Antibody Fv variants against a cellobiose-specific PTS IIB component

The target is the cellobiose-specific IIB component of a phosphotransferase system (PTS) from Erysipelotrichales. Its binding site here is formed mainly by helices and loops, with a small contribution from a strand.

Target sequence: MNILLVCACGASTSILVEAMKNALTESEADWFIEAKSIQEVKESVGKYDVILMAPQIRYQRKMLEEIAAPYDIRVLDIDSVAYGTCNGEKILNSVRSL

Starting Fv: VH: EVQLVESGAEVKKPGSSVKVSCKASGYTFTDYEMHWVRQAPGQGLEWMGGIDPDRDKAYYAQKFQGRVTITADESTSTAYMELSSLRSEDTAVYYCARLTFSDDPDEDVWGQGTTVTVSS VL: QSALTQPASVSGSLGQSVTISCTGTSSDIGGFAKVSWYQQHPGKAPNLMIYENKRPSGVSNRFSGSKSGNTASLTISGLQAEDEADYYCSSVTILGEQVFGGGTKLTVL

Predicted complex (target, then binder):
């Protein structure tokens, strides 16, 4: 599972990526998680299986869905409470339920 | 012509609830989020929350979490905001708004506001 | 507390220019955040004047928006009496909440 977290910017996203990595199970050890800013996403997203949107950038959902559509990549919202509390487990559960 | 028409003014007692409606016309209702913004007398604008009717997904300001419920009915192109456990500080004008999140500023449209007065 | 800080009031003379500031964090104003400016006359709904640096149809080119660092600015040139109103900046916070500044009352002298 290759997971892309998309944000506006800032270091708070890297802390969330680490919280998600720490919540991975042994069966998920090969899962890849990284973050990019919305500006960096203008390039190809073809290597990812799912895109997670930070709450601040939900207004870019339609654009992300257009970029993702050729690759059959799902675009999901990050729950704002989970984002604000750095709850990596809760965020991973939305991916696990796909 | 895009229009947002809100329900009429309300007078409520403390502890009760109010449900304001916002009927949209002139556009495809599910293409845009609908937002609720209130303004107490002499005060600034305060975002309460919104809804994405395409996904039936509501977003709430942290201040109002647990007291506000925002819903939408696609069949009537109508959004609703319900505020419970009313107090005197909830006396305000309640606006529905189609706020622009695209690069087209002409998408921003506001209702004329619904006055809610909370008094004994 | 508002995440966006505006002066409580500004004033200017007819025909002059004024600038209203809106200061926030790098995530709320700086970077890729989209900043809007609303005008509100007494008893009326807010009216969008600027989205980023774009004007809605029918808004005078006397109104312009800019930002530098963590401060967004609304500039009104050629002040007219009808410009006397309250002005609000707005953006979306890191948690996805729409936020408004506290508002600035513009007085035209």
């Amino acid at each position: 599972m290759n997971i892309l977290l998309v944000c506006a910017c800032g270091a708070s996203t890297s802390i969330l990526v680490e919280a998600m990595k720490n919540a991975l199970t042994e069966s998920e050890a090969d899962w890849f998680i990284e973050a990019k800013s919305i500006q960096e996403v203008k390039e190809s997203v073809g290597k990812y299986d799912v895109i997670l949107m930070a709450p601040q950038i939900r207004y870019q959902r339609k654009m992300l869905e257009e970029i993702a559509a050729p690759y059959d990549i799902r675009v999901l919202d990050i729950d704002s409470v989970a984002y604000g509390t750095c709850n990596g487990e809760k965020i991973l559960n939305s991916v696990r339920s796909l | 012509e895009v229009q947002l028409v809100e329900s009429g003014a309300e007078v409520k007692k403390p502890g009760s609830s109010v449900k304001v409606s916002c009927k949209a016309s002139g556009y495809t209702f599910t293409d845009y989020e609908m937002h609720w913004v209130r303004q107490a007398p002499g005060q600034g604008l305060e975002w309460m929350g919104g809804i994405d009717p395409d996904r039936d997904k509501a977003y709430y300001a942290q201040k109002f979490q647990g007291r506000v419920t925002i819903t939408a009915d696609e069949s009537t192109s109508t959004a609703y905001m319900e505020l419970s456990s009313l107090r005197s500080e909830d006396t305000a004008v309640y606006y529905c708004a189609r706020l622009t999140f695209s690069d087209d500023p002409d998408e921003d449209v506001w209702g004329q506001g619904t006055t809610v007065t909370v008094s004994s | 507390q508002s995440a966006l800080t505006q002066p409580a009031s500004v004033s200017g003379s007819l025909g002059q220019s004024v600038t209203i500031s809106c200061t926030g964090t790098s995530s709320d104003i700086g970077g890729f955040a989209k900043v809007s400016w609303y005008q509100q006359h007494p008893g009326k709904a807010p009216n969008l004047m600027i989205y980023e640096n774009k004007r809605p149809s029918g808004v005078s080119n006397r109104f312009s928006g800019s930002k530098s660092g963590n401060t967004a600015s609304l500039t009104i040139s050629g002040l007219q009496a009808e410009d006397e109103a309250d002005y609000y900046c707005s953006s979306v916070t890191i948690l996805g909440e729409q936020v408004f500044g506290g508002g600035t009352k513009l007085t035209v002298l």

HC and LC mark residues of the binder's heavy and light chains, numbered sequentially along each chain rather than by an antibody scheme. All structures are predicted, and each effect comes from comparing computed interface scores, not from measurement.

In the starting design, HC E33 forms a salt bridge with target R58, and HC D52 and D54 pair with target R61. HC R55, K57 and Y59 reach target D77, while HC F101 and LC K34 lie against target Y59. LC S27, F32, V92 and G96 add backbone hydrogen bonds along the target segment from Q56 to Y59. This design is the first lead, and each variant is made from and compared with the current lead.

LC I94Q leaves predicted affinity about the same. The isoleucine, in CDR-L3, only grazes target S12, P55, Q56 and Y83, whereas glutamine forms a hydrogen bond to target S12. A polar group must give up water to make such a bond, which may be why it brings no net gain.

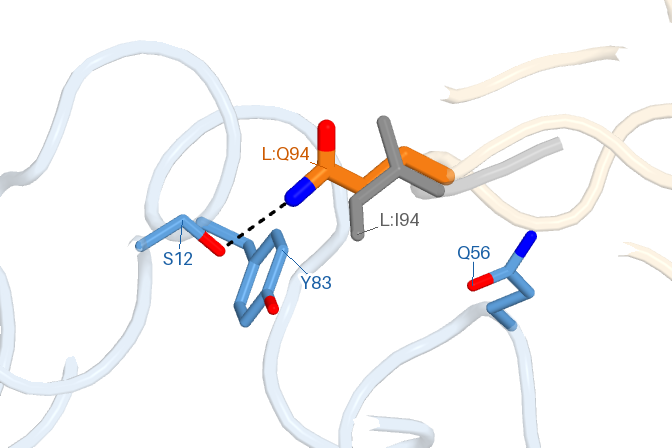
LC I94Q beside target S12, Q56 and Y83, with the old side chain in gray, the new in orange and the target residues in blue. Here and below, any dashes link polar atoms that lie close in one sampled model; some don't hold up in repeat predictions, and the text doesn't count them.

LC F32G is level with the current lead by the score. In CDR-L1, the phenylalanine rests against target Q39 and makes a backbone hydrogen bond to target Y59. Glycine keeps no consistent contact, although LC I94 now packs against target Y83. Either the ring contributes little or the new packing offsets its loss.

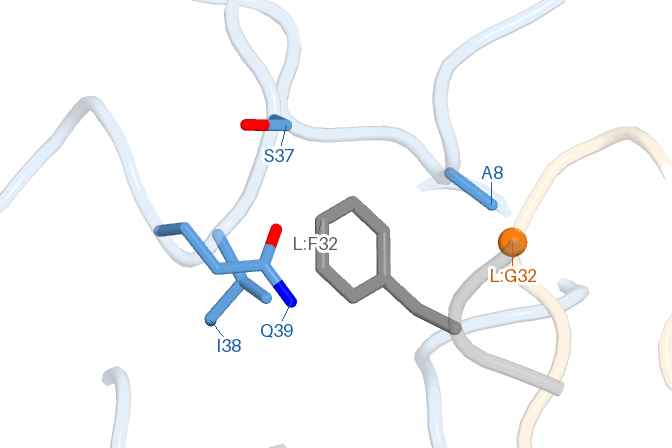
LC F32G with target A8, S37, I38 and Q39.

LC G96P is predicted to bind far worse. The glycine, in CDR-L3, hydrogen-bonds through its backbone to target R58, and with proline the Fv can no longer be placed reliably on the target. Proline lacks an amide hydrogen and restricts backbone geometry, and either change could disturb this loop.

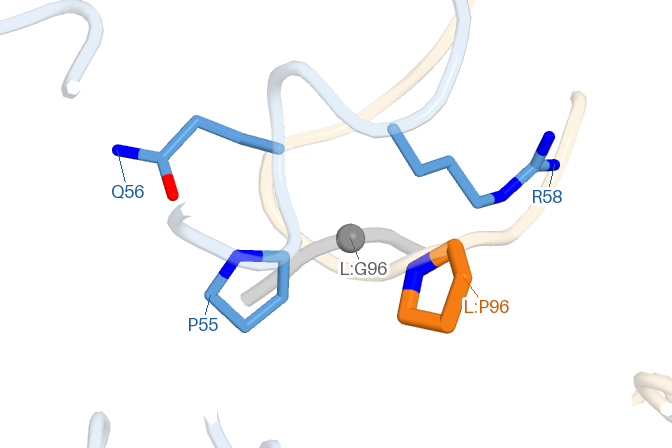
LC G96P near target P55, Q56 and R58.

With LC G96D, predicted affinity is also much lower. The backbone bond to target R58 gives way to an uncertain binding arrangement. Aspartate could in principle pair with that arginine, so the result suggests that room or backbone flexibility matters more here than complementary charge.

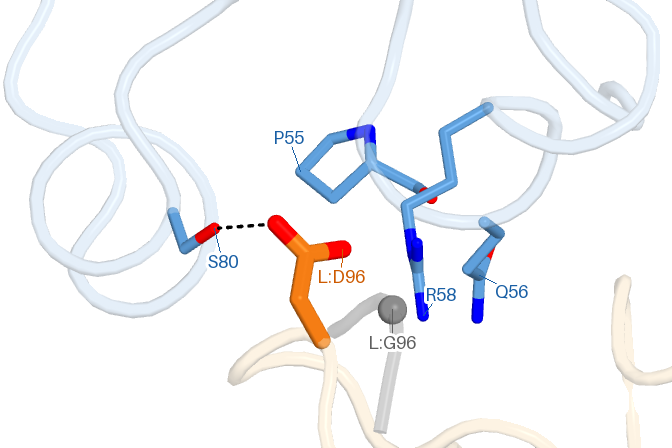
LC G96D alongside target P55, Q56, R58 and S80.

HC Y59F is expected to bind about as well as the current lead. This CDR-H2 tyrosine lies against target R58 and hydrogen-bonds to target D77. Phenylalanine preserves the packing and loses the bond, so the hydroxyl appears dispensable.

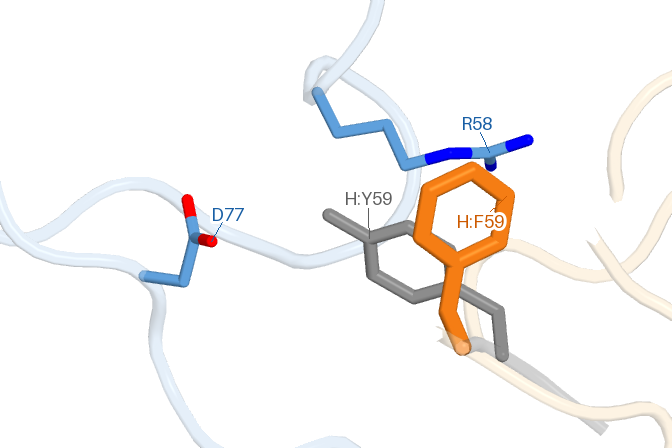
HC Y59F with target R58 and D77.

HC R55A is inferior by the score. The CDR-H2 arginine forms a salt bridge with target D77 and packs against target R61, despite their shared positive charge. With alanine, the predicted complex is too uncertain to assign contacts. The salt bridge and long side chain probably outweigh the nearby repulsion, though this mutation does not separate their contributions.

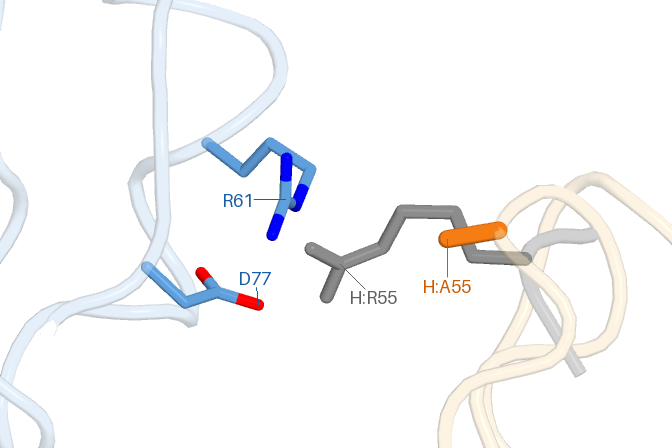
HC R55A next to target R61 and D77.

LC K34W makes little difference to predicted affinity. The CDR-L1 lysine lies against target Y59, while tryptophan instead spreads over target Q56, I57 and Q60. LC V92 also loses its backbone hydrogen bond to target Q56. The larger side chain seems to exchange contacts without improving the overall fit.

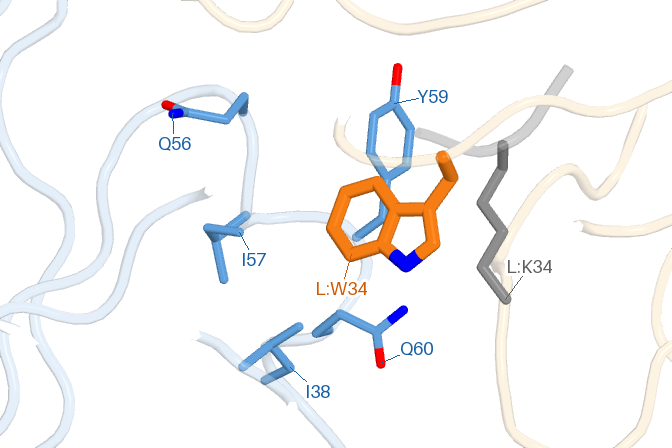
LC K34W among target I38, Q56, I57, Y59 and Q60.

LC G96H is expected to be a much weaker binder. Where glycine bonds to target R58, histidine yields no dependable model of the complex. Its chemistry differs from that of both proline and aspartate, so the shared problem is probably the loss of glycine itself. The starting design remains the current lead.

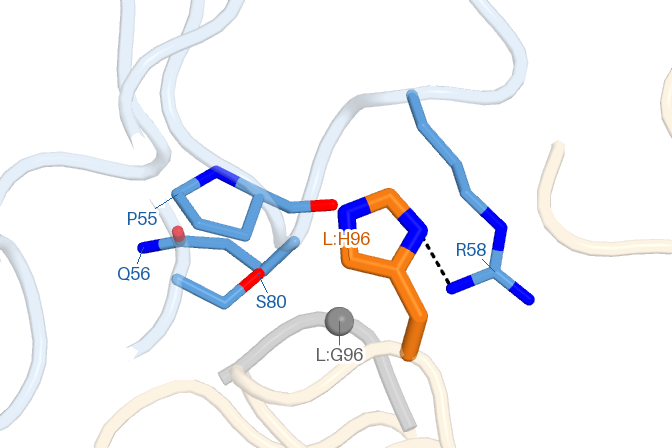
LC G96H near target P55, Q56, R58 and S80.

HC F101Q is predicted to bind better and becomes the current lead. Both side chains pack against target Y59 from CDR-H3, and LC I94 gains packing against target Y83. That contact also appears with LC F32G, without benefit, so the contacts do not clearly explain the gain. A flexible, polar side chain may simply sit more comfortably here than a rigid ring.

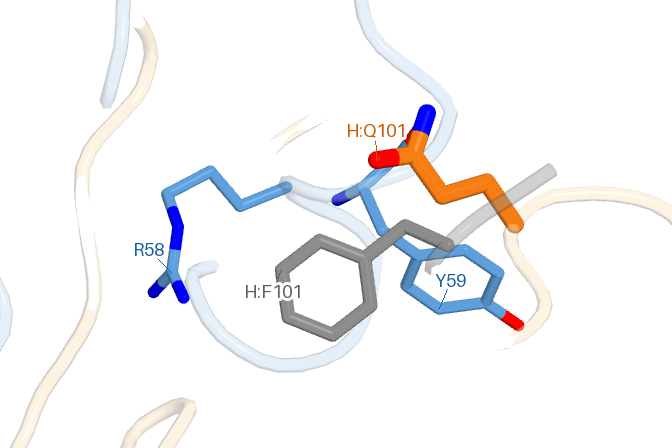
HC F101Q beside target R58 and Y59.

HC E33W is far superior by the score and is carried forward with HC F101Q. In CDR-H1, the glutamate's salt bridge to target R58 is replaced by tryptophan packing against target R58 and Y59. The broad indole ring suits both an arginine's flat, charged group and an aromatic neighbor, which plausibly favors it over the charge pair.

The change extends across the interface. HC H35 now packs against target Y59, HC D103 forms a salt bridge with target K42, and the backbones of LC F32 and target A8 form a hydrogen bond. Target D77 loses its salt bridge with HC K57 and its hydrogen bond with HC Y59, and LC F32 no longer packs against target C9. Part of the gain may come from this wider adjustment.

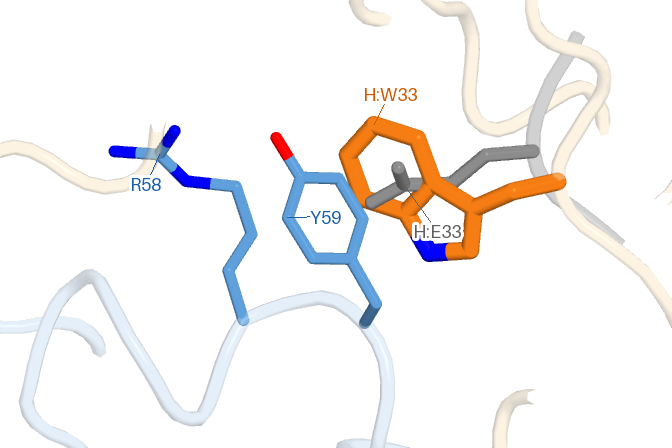
HC E33W with target R58 and Y59.

With LC Q98I, predicted affinity is higher, and the mutation joins the current lead. Glutamine and isoleucine both contact target Y59 from CDR-L3. No contact is gained, and packing is lost between HC D54 and target K62 and between HC Q101 and target Y59. The contacts alone do not account for the result, but a nonpolar side chain may be the better partner for the tyrosine ring.

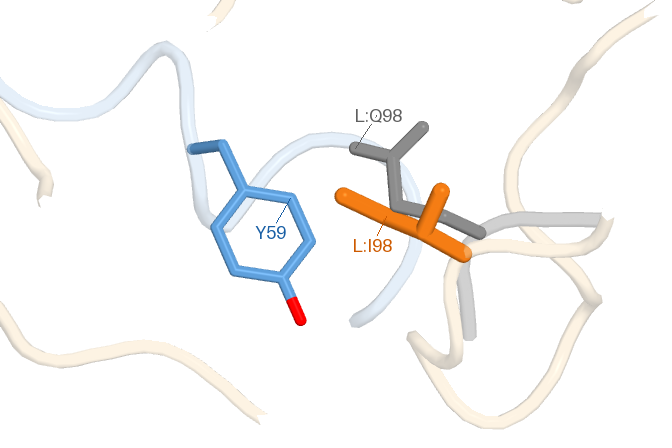
LC Q98I next to target Y59.

LC K34N is comparable by the score and is not retained. In the current lead, the lysine only brushes target Q39 and Q60, whereas asparagine hydrogen-bonds to the backbone of target Q56. Elsewhere in CDR-L1, LC D28 and I29 gain backbone hydrogen bonds to target S12 and G10, respectively. In exchange, LC S27 loses its bond to target Q56, and LC F32 its bond and packing with target A8. The loop seems to have alternative arrangements of similar value.

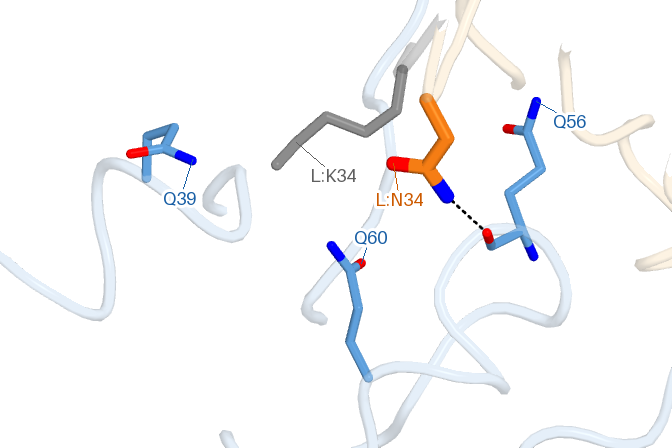
LC K34N alongside target Q39, Q56 and Q60.

HC Y32F is predicted to bind much as the current lead does. With or without the hydroxyl, this CDR-H1 ring makes only glancing contact with target K62, consistent with a peripheral role.

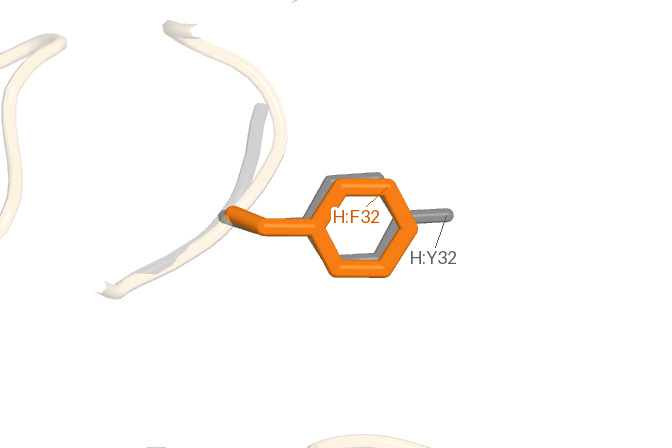
HC Y32F, with no target residue close enough to be drawn.

LC G96Y is far inferior by the score. In the current lead, the glycine backbone hydrogen-bonds to target R58 and Y59, and tyrosine leaves the placement of the Fv unresolved. The gains made elsewhere apparently do not compensate for a bulky residue at this position.

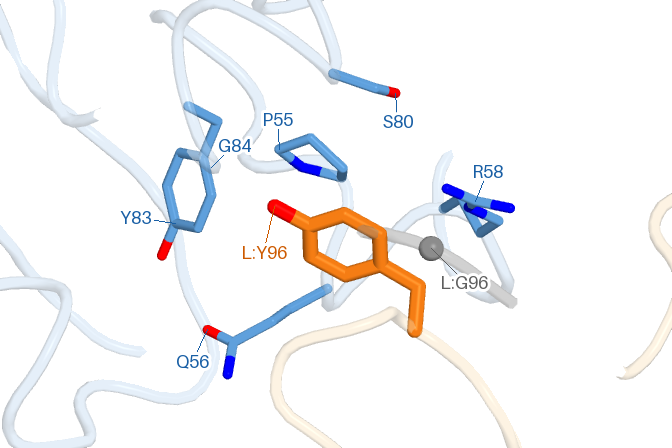
LC G96Y among target P55, Q56, R58, S80, Y83 and G84.

LC V92Q is expected to be a far weaker binder. The CDR-L3 valine packs against target Q56 and Y59 and makes a backbone hydrogen bond to the former, while glutamine keeps only the tyrosine contact. LC L95 shifts its backbone hydrogen bond from target S80 to target R58, and target K62 loses its bond with HC T30 and its salt bridge with HC D52. Since LC K34W loses the same bond to target Q56 without net cost, poor fit of the longer, polar side chain is a likelier cause than that bond alone.

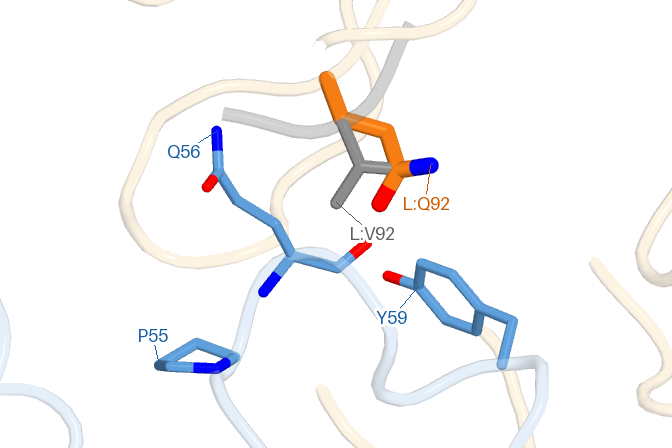
LC V92Q near target P55, Q56 and Y59.

For LC I94W, predicted affinity is essentially unchanged, and the current lead stands. Isoleucine packs against target Y83, and tryptophan extends this contact to target S12 and G84. The links from HC T30 and D52 to target K62 and from LC L95 to target S80 are lost, perhaps cancelling the added packing. The same losses accompany LC V92Q, which suggests that they alone do not explain that variant's large decline.

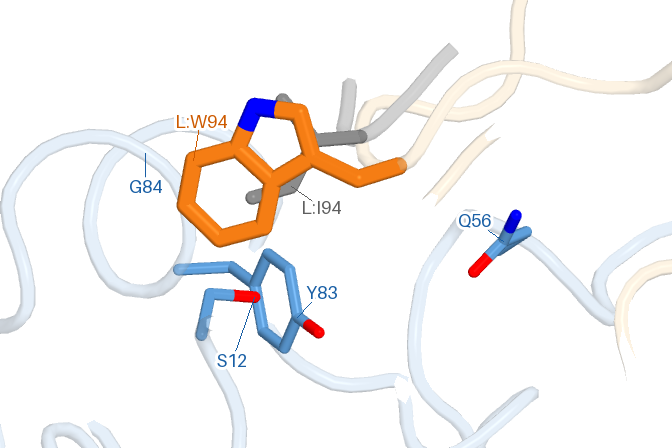
LC I94W with target S12, Q56, Y83 and G84.

The best design overall is HC E33W + HC F101Q + LC Q98I. It is predicted to bind far better than the starting design, and its interface is modelled with confidence.

Final Fv: VH: EVQLVESGAEVKKPGSSVKVSCKASGYTFTDYWMHWVRQAPGQGLEWMGGIDPDRDKAYYAQKFQGRVTITADESTSTAYMELSSLRSEDTAVYYCARLTQSDDPDEDVWGQGTTVTVSS VL: QSALTQPASVSGSLGQSVTISCTGTSSDIGGFAKVSWYQQHPGKAPNLMIYENKRPSGVSNRFSGSKSGNTASLTISGLQAEDEADYYCSSVTILGEIVFGGGTKLTVL

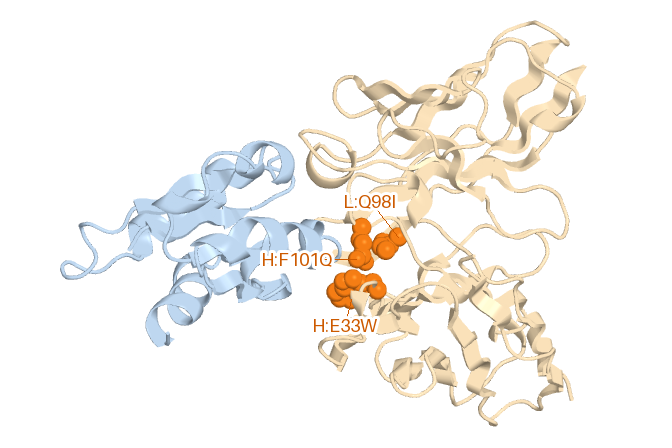
The whole final complex, with the target in pale blue, the binder in pale orange and the side chains that differ from the start as orange spheres.

The predictions favor a binder that packs closely around target R58 and Y59. Tryptophan at HC 33 contacts both and is strongly preferred to glutamate. Isoleucine is preferred to glutamine at LC 98, where it joins HC H35 and LC V92 against target Y59, while either tyrosine or phenylalanine at HC 59 can lie against target R58. Greater hydrophobicity is not favored everywhere, since glutamine is superior to phenylalanine at HC 101.

Around this center, the predictions favor keeping glycine at LC 96, a compact valine at LC 92 beside target Q56, and arginine at HC 55 opposite target D77. The final model also pairs HC D52 and D54 with target K62 and HC D103 with target K42, although no variant tests these aspartates directly. LC 32, LC 34, LC 94 and HC 32 tolerate the mutations tried but gain nothing from them. The changes to avoid are adding a side chain at LC 96, placing a longer polar residue at LC 92 and trimming HC R55 to alanine.